Engineer: The target is a putative thioesterase domain-containing protein from a BD1-7 clade bacterium: MTNTLIDRLSEFVNENLPLMVNMGVSVESYDSKELVIQAPLSLNHNDKGTGFGGSLYCLCVMDAIGLAFMKCFEHGIDPDLVVGRAEIEYKAPVNSKNIQARSVSPDDKQWDEFFRDYEEFGKAAISLESHIHENGSVAVTFRGRFAIIGER

The starting nanobody, numbered sequentially along its chain, is: QVQLQESGGGLVQAGESLRLSCAASGGPVRLRIMGWFRQAPGKEREFVASIFLSFGLPYAMDFVKGRFTISRDNSKNTLYLQMNSLKPEDTAVYYCAARRGRIWSTKEGDYDYWGQGTQVTVSS

Analyst: All structures and binding outcomes here are computed, not measured.

Engineer: For binding to the target, is the F55I variant an upgrade or a downgrade?

Analyst: A predicted upgrade, and it becomes the template. In the binder's CDR2, F55 rests against target R8, F12, F69 and F73. Isoleucine stays hydrophobic and keeps all but F69, while binder R102 gains contact with target R152. The contacts don't clearly explain the advantage.

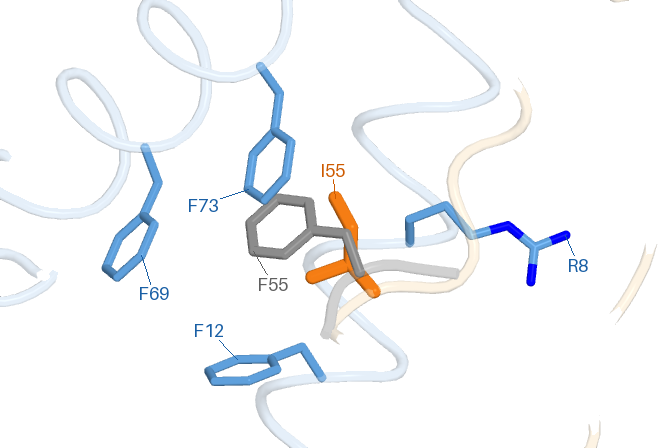
F55I beside target R8, F12, F69 and F73, with the old side chain gray, the new one orange and target residues blue. The close-ups each come from a single predicted structure, whose polar contacts are dashed; some don't hold up in repeat predictions, and the text doesn't count them.

Engineer: Is R32N/G56E favourable or unfavourable for binding?

Analyst: Strongly unfavourable in the prediction, with no reliable bound arrangement. In the template, R32 in CDR1 only grazes target D78, and G56 in CDR2 grazes target R8. Losing a positive charge near an aspartate or crowding the glycine's spot could be responsible, but neither mutation is isolated.

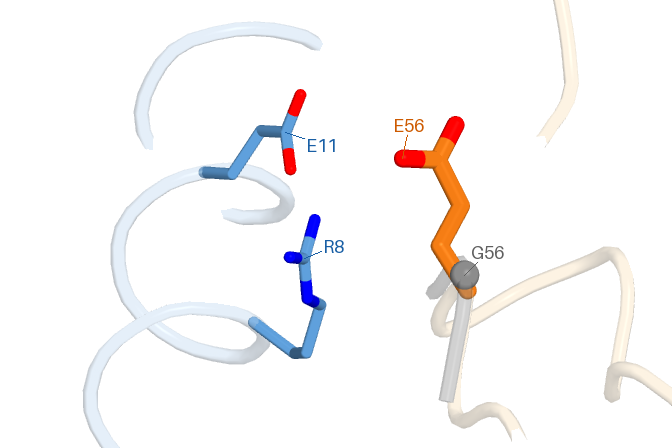
G56E near target R8 and E11, with the variant overlaid on the template's pose.

Engineer: Could L57V/W104R boost the binder's affinity?

Analyst: Yes, it boosts predicted binding, and both mutations join the template. In CDR2, L57 touches target T4, L5 and F73, whereas the smaller valine touches L5 and R8. In CDR3, arginine keeps tryptophan's packing and backbone hydrogen bond with target G76. Binder Y59 loses a hydrogen bond to the target's F73 backbone, so the contacts offer no obvious reason for the gain.

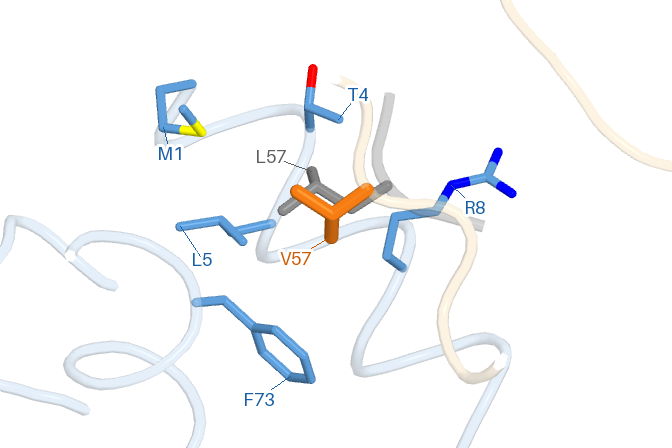
L57V among target M1, T4, L5, R8 and F73.

Engineer: Does I55D/R102N hurt or help binding?

Analyst: It is predicted to hurt badly, and the binder cannot be placed with confidence. Binder I55 lies against target R8, F12 and F73, while R102 in CDR3 bonds to the target backbone at D78 and E151. Burying a charged aspartate against two phenylalanines is a plausible cost, though this pair alone cannot separate the mutations.

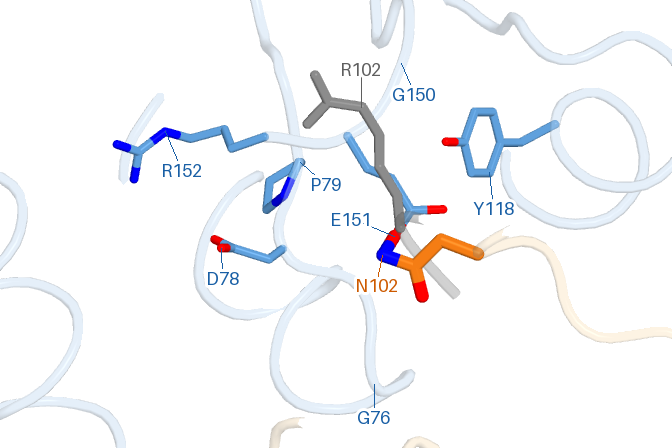
R102N near target D78, Y118, E151 and R152.

Engineer: Is R102L/I103R an improvement or a regression over the template?

Analyst: A large computed regression. Binder L102 keeps the backbone pairing with target D78, but its side chain cannot make arginine's hydrogen bonds. Binder I103 sits against target Y118, E119 and R152; arginine instead touches I77, bonds to the H75 backbone and forms a salt bridge with E119. Binder R30 and R32 also gain salt bridges to target D80, yet the new charge pairs apparently cannot make up for the losses.

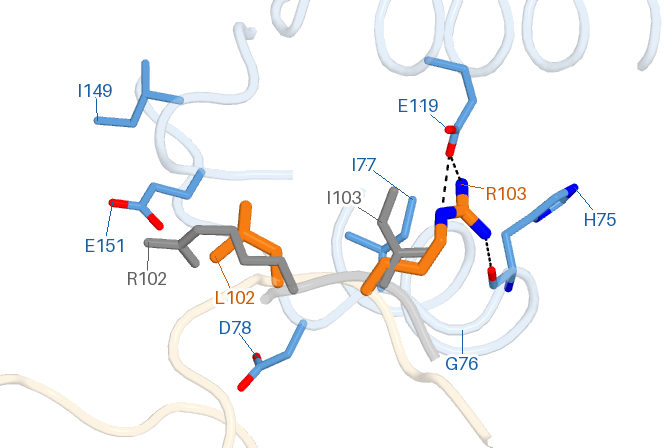
R102L/I103R with target H75, I77, D78, E119 and E151.

Engineer: Is I103Q worse at binding than the template?

Analyst: Yes, it is predicted to be far worse. Glutamine touches target I77 in place of Y118, E119 and R152, and binder R102 loses contact with target R152. This single mutation suggests that position 103 needs a hydrophobic side chain against the tyrosine ring and the arginine's carbon chain.

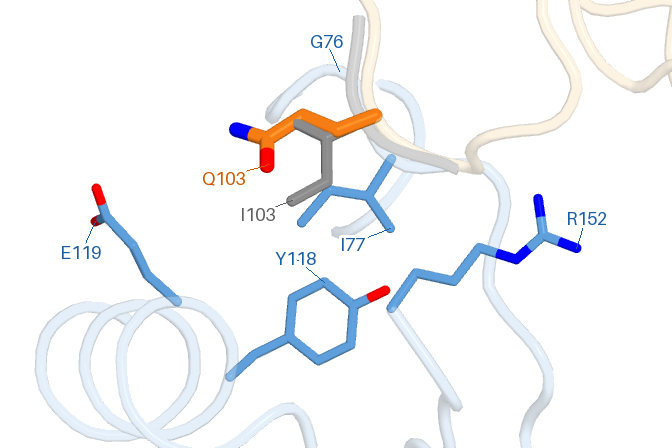
I103Q beside target I77, Y118, E119 and R152.

Engineer: Is I55F/R102N an upgrade or a downgrade?

Analyst: A modelled upgrade, and the new template. The restored binder F55 meets target L9, F12, F69 and F73. Binder N102 gives up arginine's contact with target R152, but pairs backbone to backbone with both D78 and E151 and hydrogen bonds to Y118. In CDR1, R30 and R32 gain salt bridges to target D80 and D78, respectively. Neither mutation earns sole credit, but asparagine's fit here points to aspartate as the likelier problem in I55D/R102N.

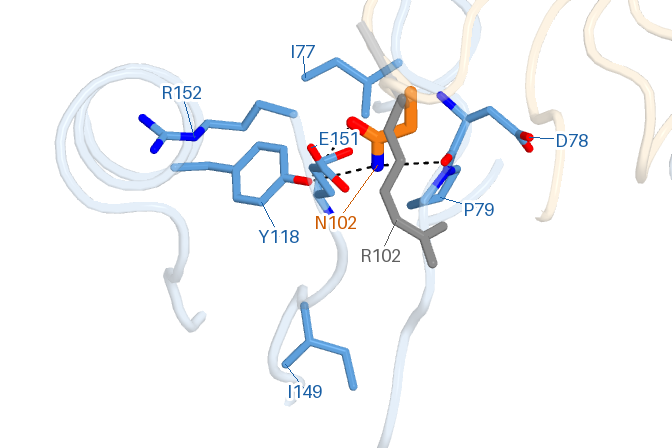
R102N among target D78, P79, Y118, E151 and R152.

Engineer: Is L53K/F55E favourable or unfavourable?

Analyst: Very unfavourable by prediction, and no dependable complex emerges. L53 in CDR2 only brushes target D78, whereas binder F55 occupies the target's hydrophobic patch. As with I55D, a negative charge there is the likely trouble, although lysine may contribute.

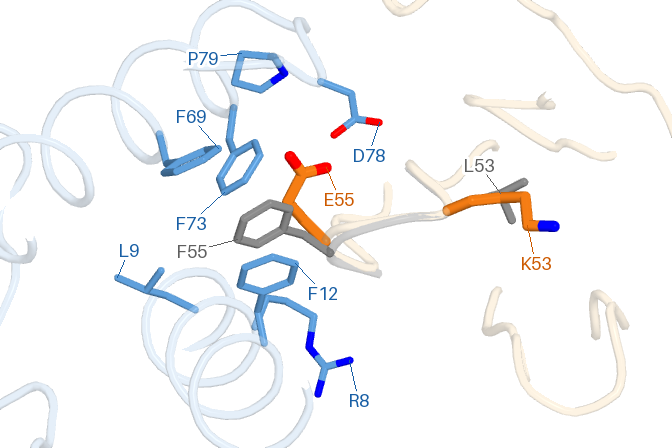
L53K/F55E overlaid on the template's pose, near target L9, F12, F69, F73 and D78.

Engineer: Could V57Y strengthen binding?

Analyst: No, it is expected to reduce it. Tyrosine keeps valine's contacts with target L5, R8 and F73 and adds T4, so lost contacts are not the explanation. The bulky ring may fit less comfortably against this helical surface.

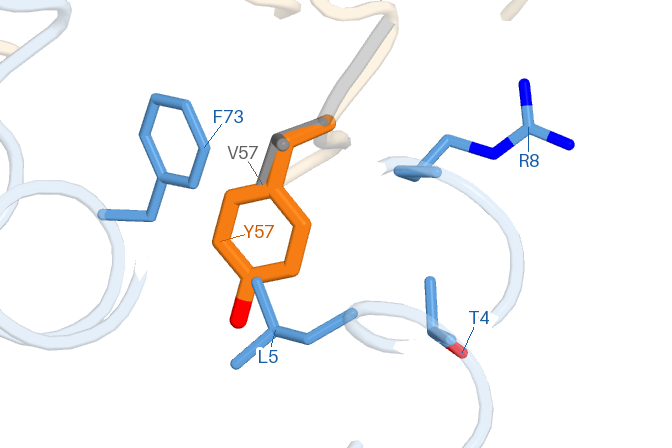
V57Y against target T4, L5, R8 and F73.

Engineer: Does G101E/I103N hurt or help?

Analyst: It hurts predicted binding severely, leaving the binder's placement uncertain. G101 in CDR3 lies at the edge of target E151 and R152, so glutamate might be repelled by E151. Asparagine also replaces the hydrophobic side chain facing target Y118 and R152, echoing I103Q. Either mutation could contribute.

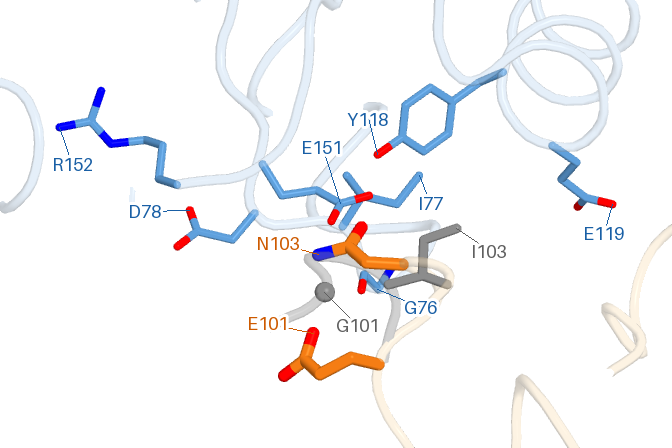
G101E/I103N near target Y118, E119, E151 and R152.

Engineer: Is R30Y/G101Y an improvement or a regression?

Analyst: A predicted regression. Binder R30 forms a salt bridge with target D80, while tyrosine finds no lasting partner. Binder Y101 hardly reaches target E151, and its neighbours N102 and I103 lose their packing against target Y118 and R152, respectively. The missing charge pair and a disturbed CDR3 are both possible causes.

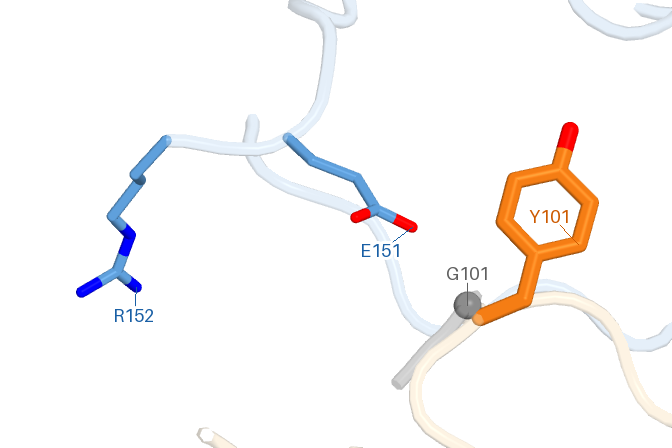
G101Y beside target E151 and R152.

Engineer: Is R104P worse at binding than the template?

Analyst: Yes, much worse in the prediction, with no trustworthy binding position. Both tryptophan and arginine at binder position 104 make a backbone hydrogen bond with target G76. Proline lacks an amide hydrogen and restricts the backbone, so it probably breaks that bond or distorts the loop.

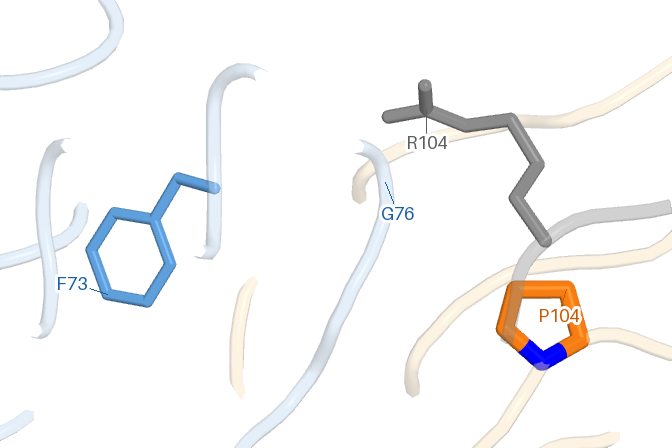
R104P near target F73 and G76.

Engineer: Is S54R/R99A an upgrade or a downgrade?

Analyst: Neither; it is a predicted sideways move, so the template stays. In CDR2, S54 only skims target F12 and D78, whereas arginine leans on F12 and forms a salt bridge with D80. In CDR3, alanine loses R99's faint contact with target R152. Binder N102 and I103 again lose packing against target Y118 and R152, so gains and losses may cancel.

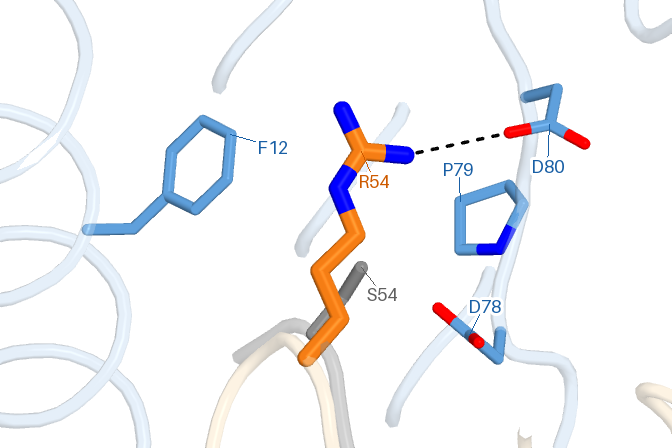
S54R with target F12, D78, P79 and D80.

Engineer: Could N102Y boost affinity?

Analyst: No, computed binding falls sharply. Tyrosine keeps the backbone pairing with target D78, spreads over P79, D80, G150 and E151, and hydrogen bonds to D80. However, it loses asparagine's bonds to target Y118 and the E151 backbone, which seem to matter more than the added surface.

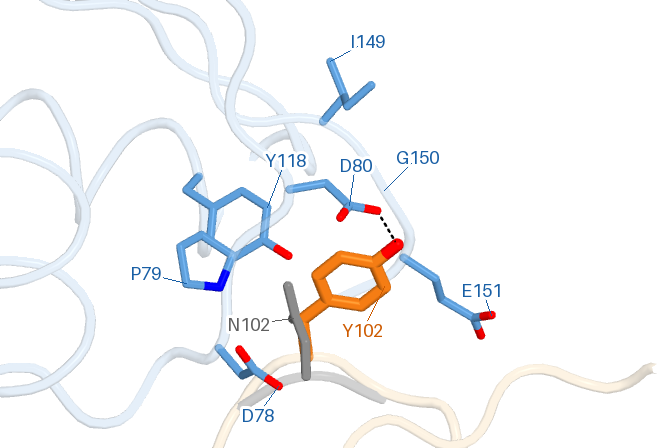
N102Y among target D78, P79, D80, Y118, G150 and E151.

Engineer: Does F52Y/N102Q hurt or help?

Analyst: It is predicted to hurt greatly. In CDR2, tyrosine keeps F52's contacts with target F73, G76, I77 and D78, adding hydrogen bonds to the G76 and I77 backbone. Binder Q102 adds bonds to the target backbone at I149 and R152, and still bonds to Y118 but no longer packs against it. Binder V57 and P58 lose touch with target F73 and T4, respectively. The larger side chains may shift the binder, but the contacts don't readily explain so large a drop.

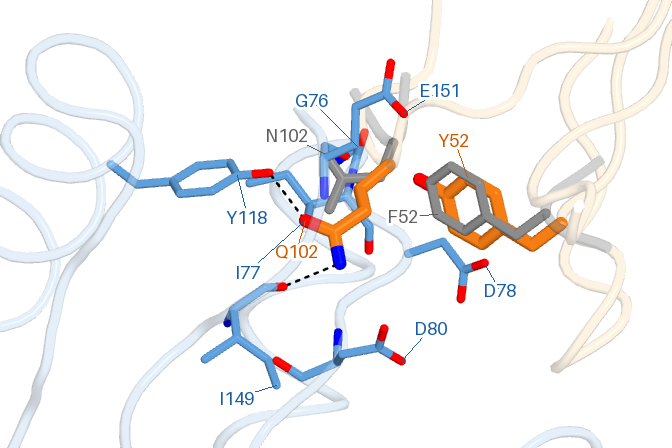
F52Y/N102Q near target G76, I77, D78, Y118, I149 and E151.

Engineer: Which design is best overall?

Analyst: The template carrying L57V/R102N/W104R, with position 55 back at phenylalanine. It is predicted to bind far better than the start, with a confidently modelled interface: QVQLQESGGGLVQAGESLRLSCAASGGPVRLRIMGWFRQAPGKEREFVASIFLSFGVPYAMDFVKGRFTISRDNSKNTLYLQMNSLKPEDTAVYYCAARRGNIRSTKEGDYDYWGQGTQVTVSS

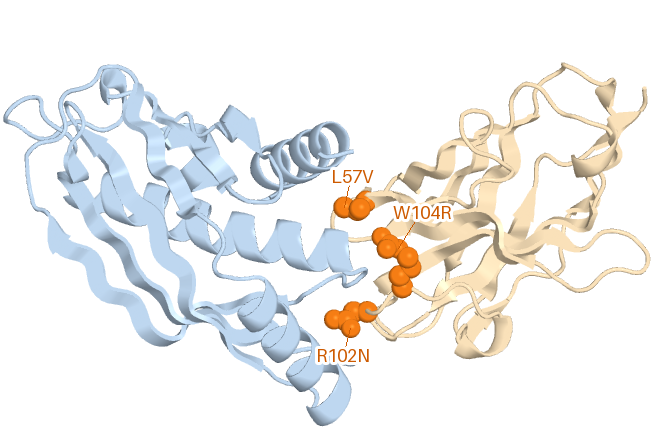
The whole final complex, with the target pale blue, the binder pale orange and side chains that differ from the start as orange spheres.

Engineer: What does this target want from a binder?

Analyst: The predictions favour a hydrophobic CDR2: F52 against target F73 and the G76 to D78 loop, phenylalanine or isoleucine at 55 against target F12 and F73, and valine over tyrosine at 57. In CDR3, they favour a compact asparagine at 102 bonding to target D78, Y118 and E151, isoleucine at 103 against target Y118 and R152, and a backbone at 104 able to bond with target G76. Binder R30 and R32 supply positive charge opposite target D78 and D80.

They argue against acidic residues at binder position 55, tyrosine at 102, polar or charged residues at 103 and proline at 104. Extra hydrogen bonds or salt bridges bring no predicted gain in the variants that also lose packing against target Y118.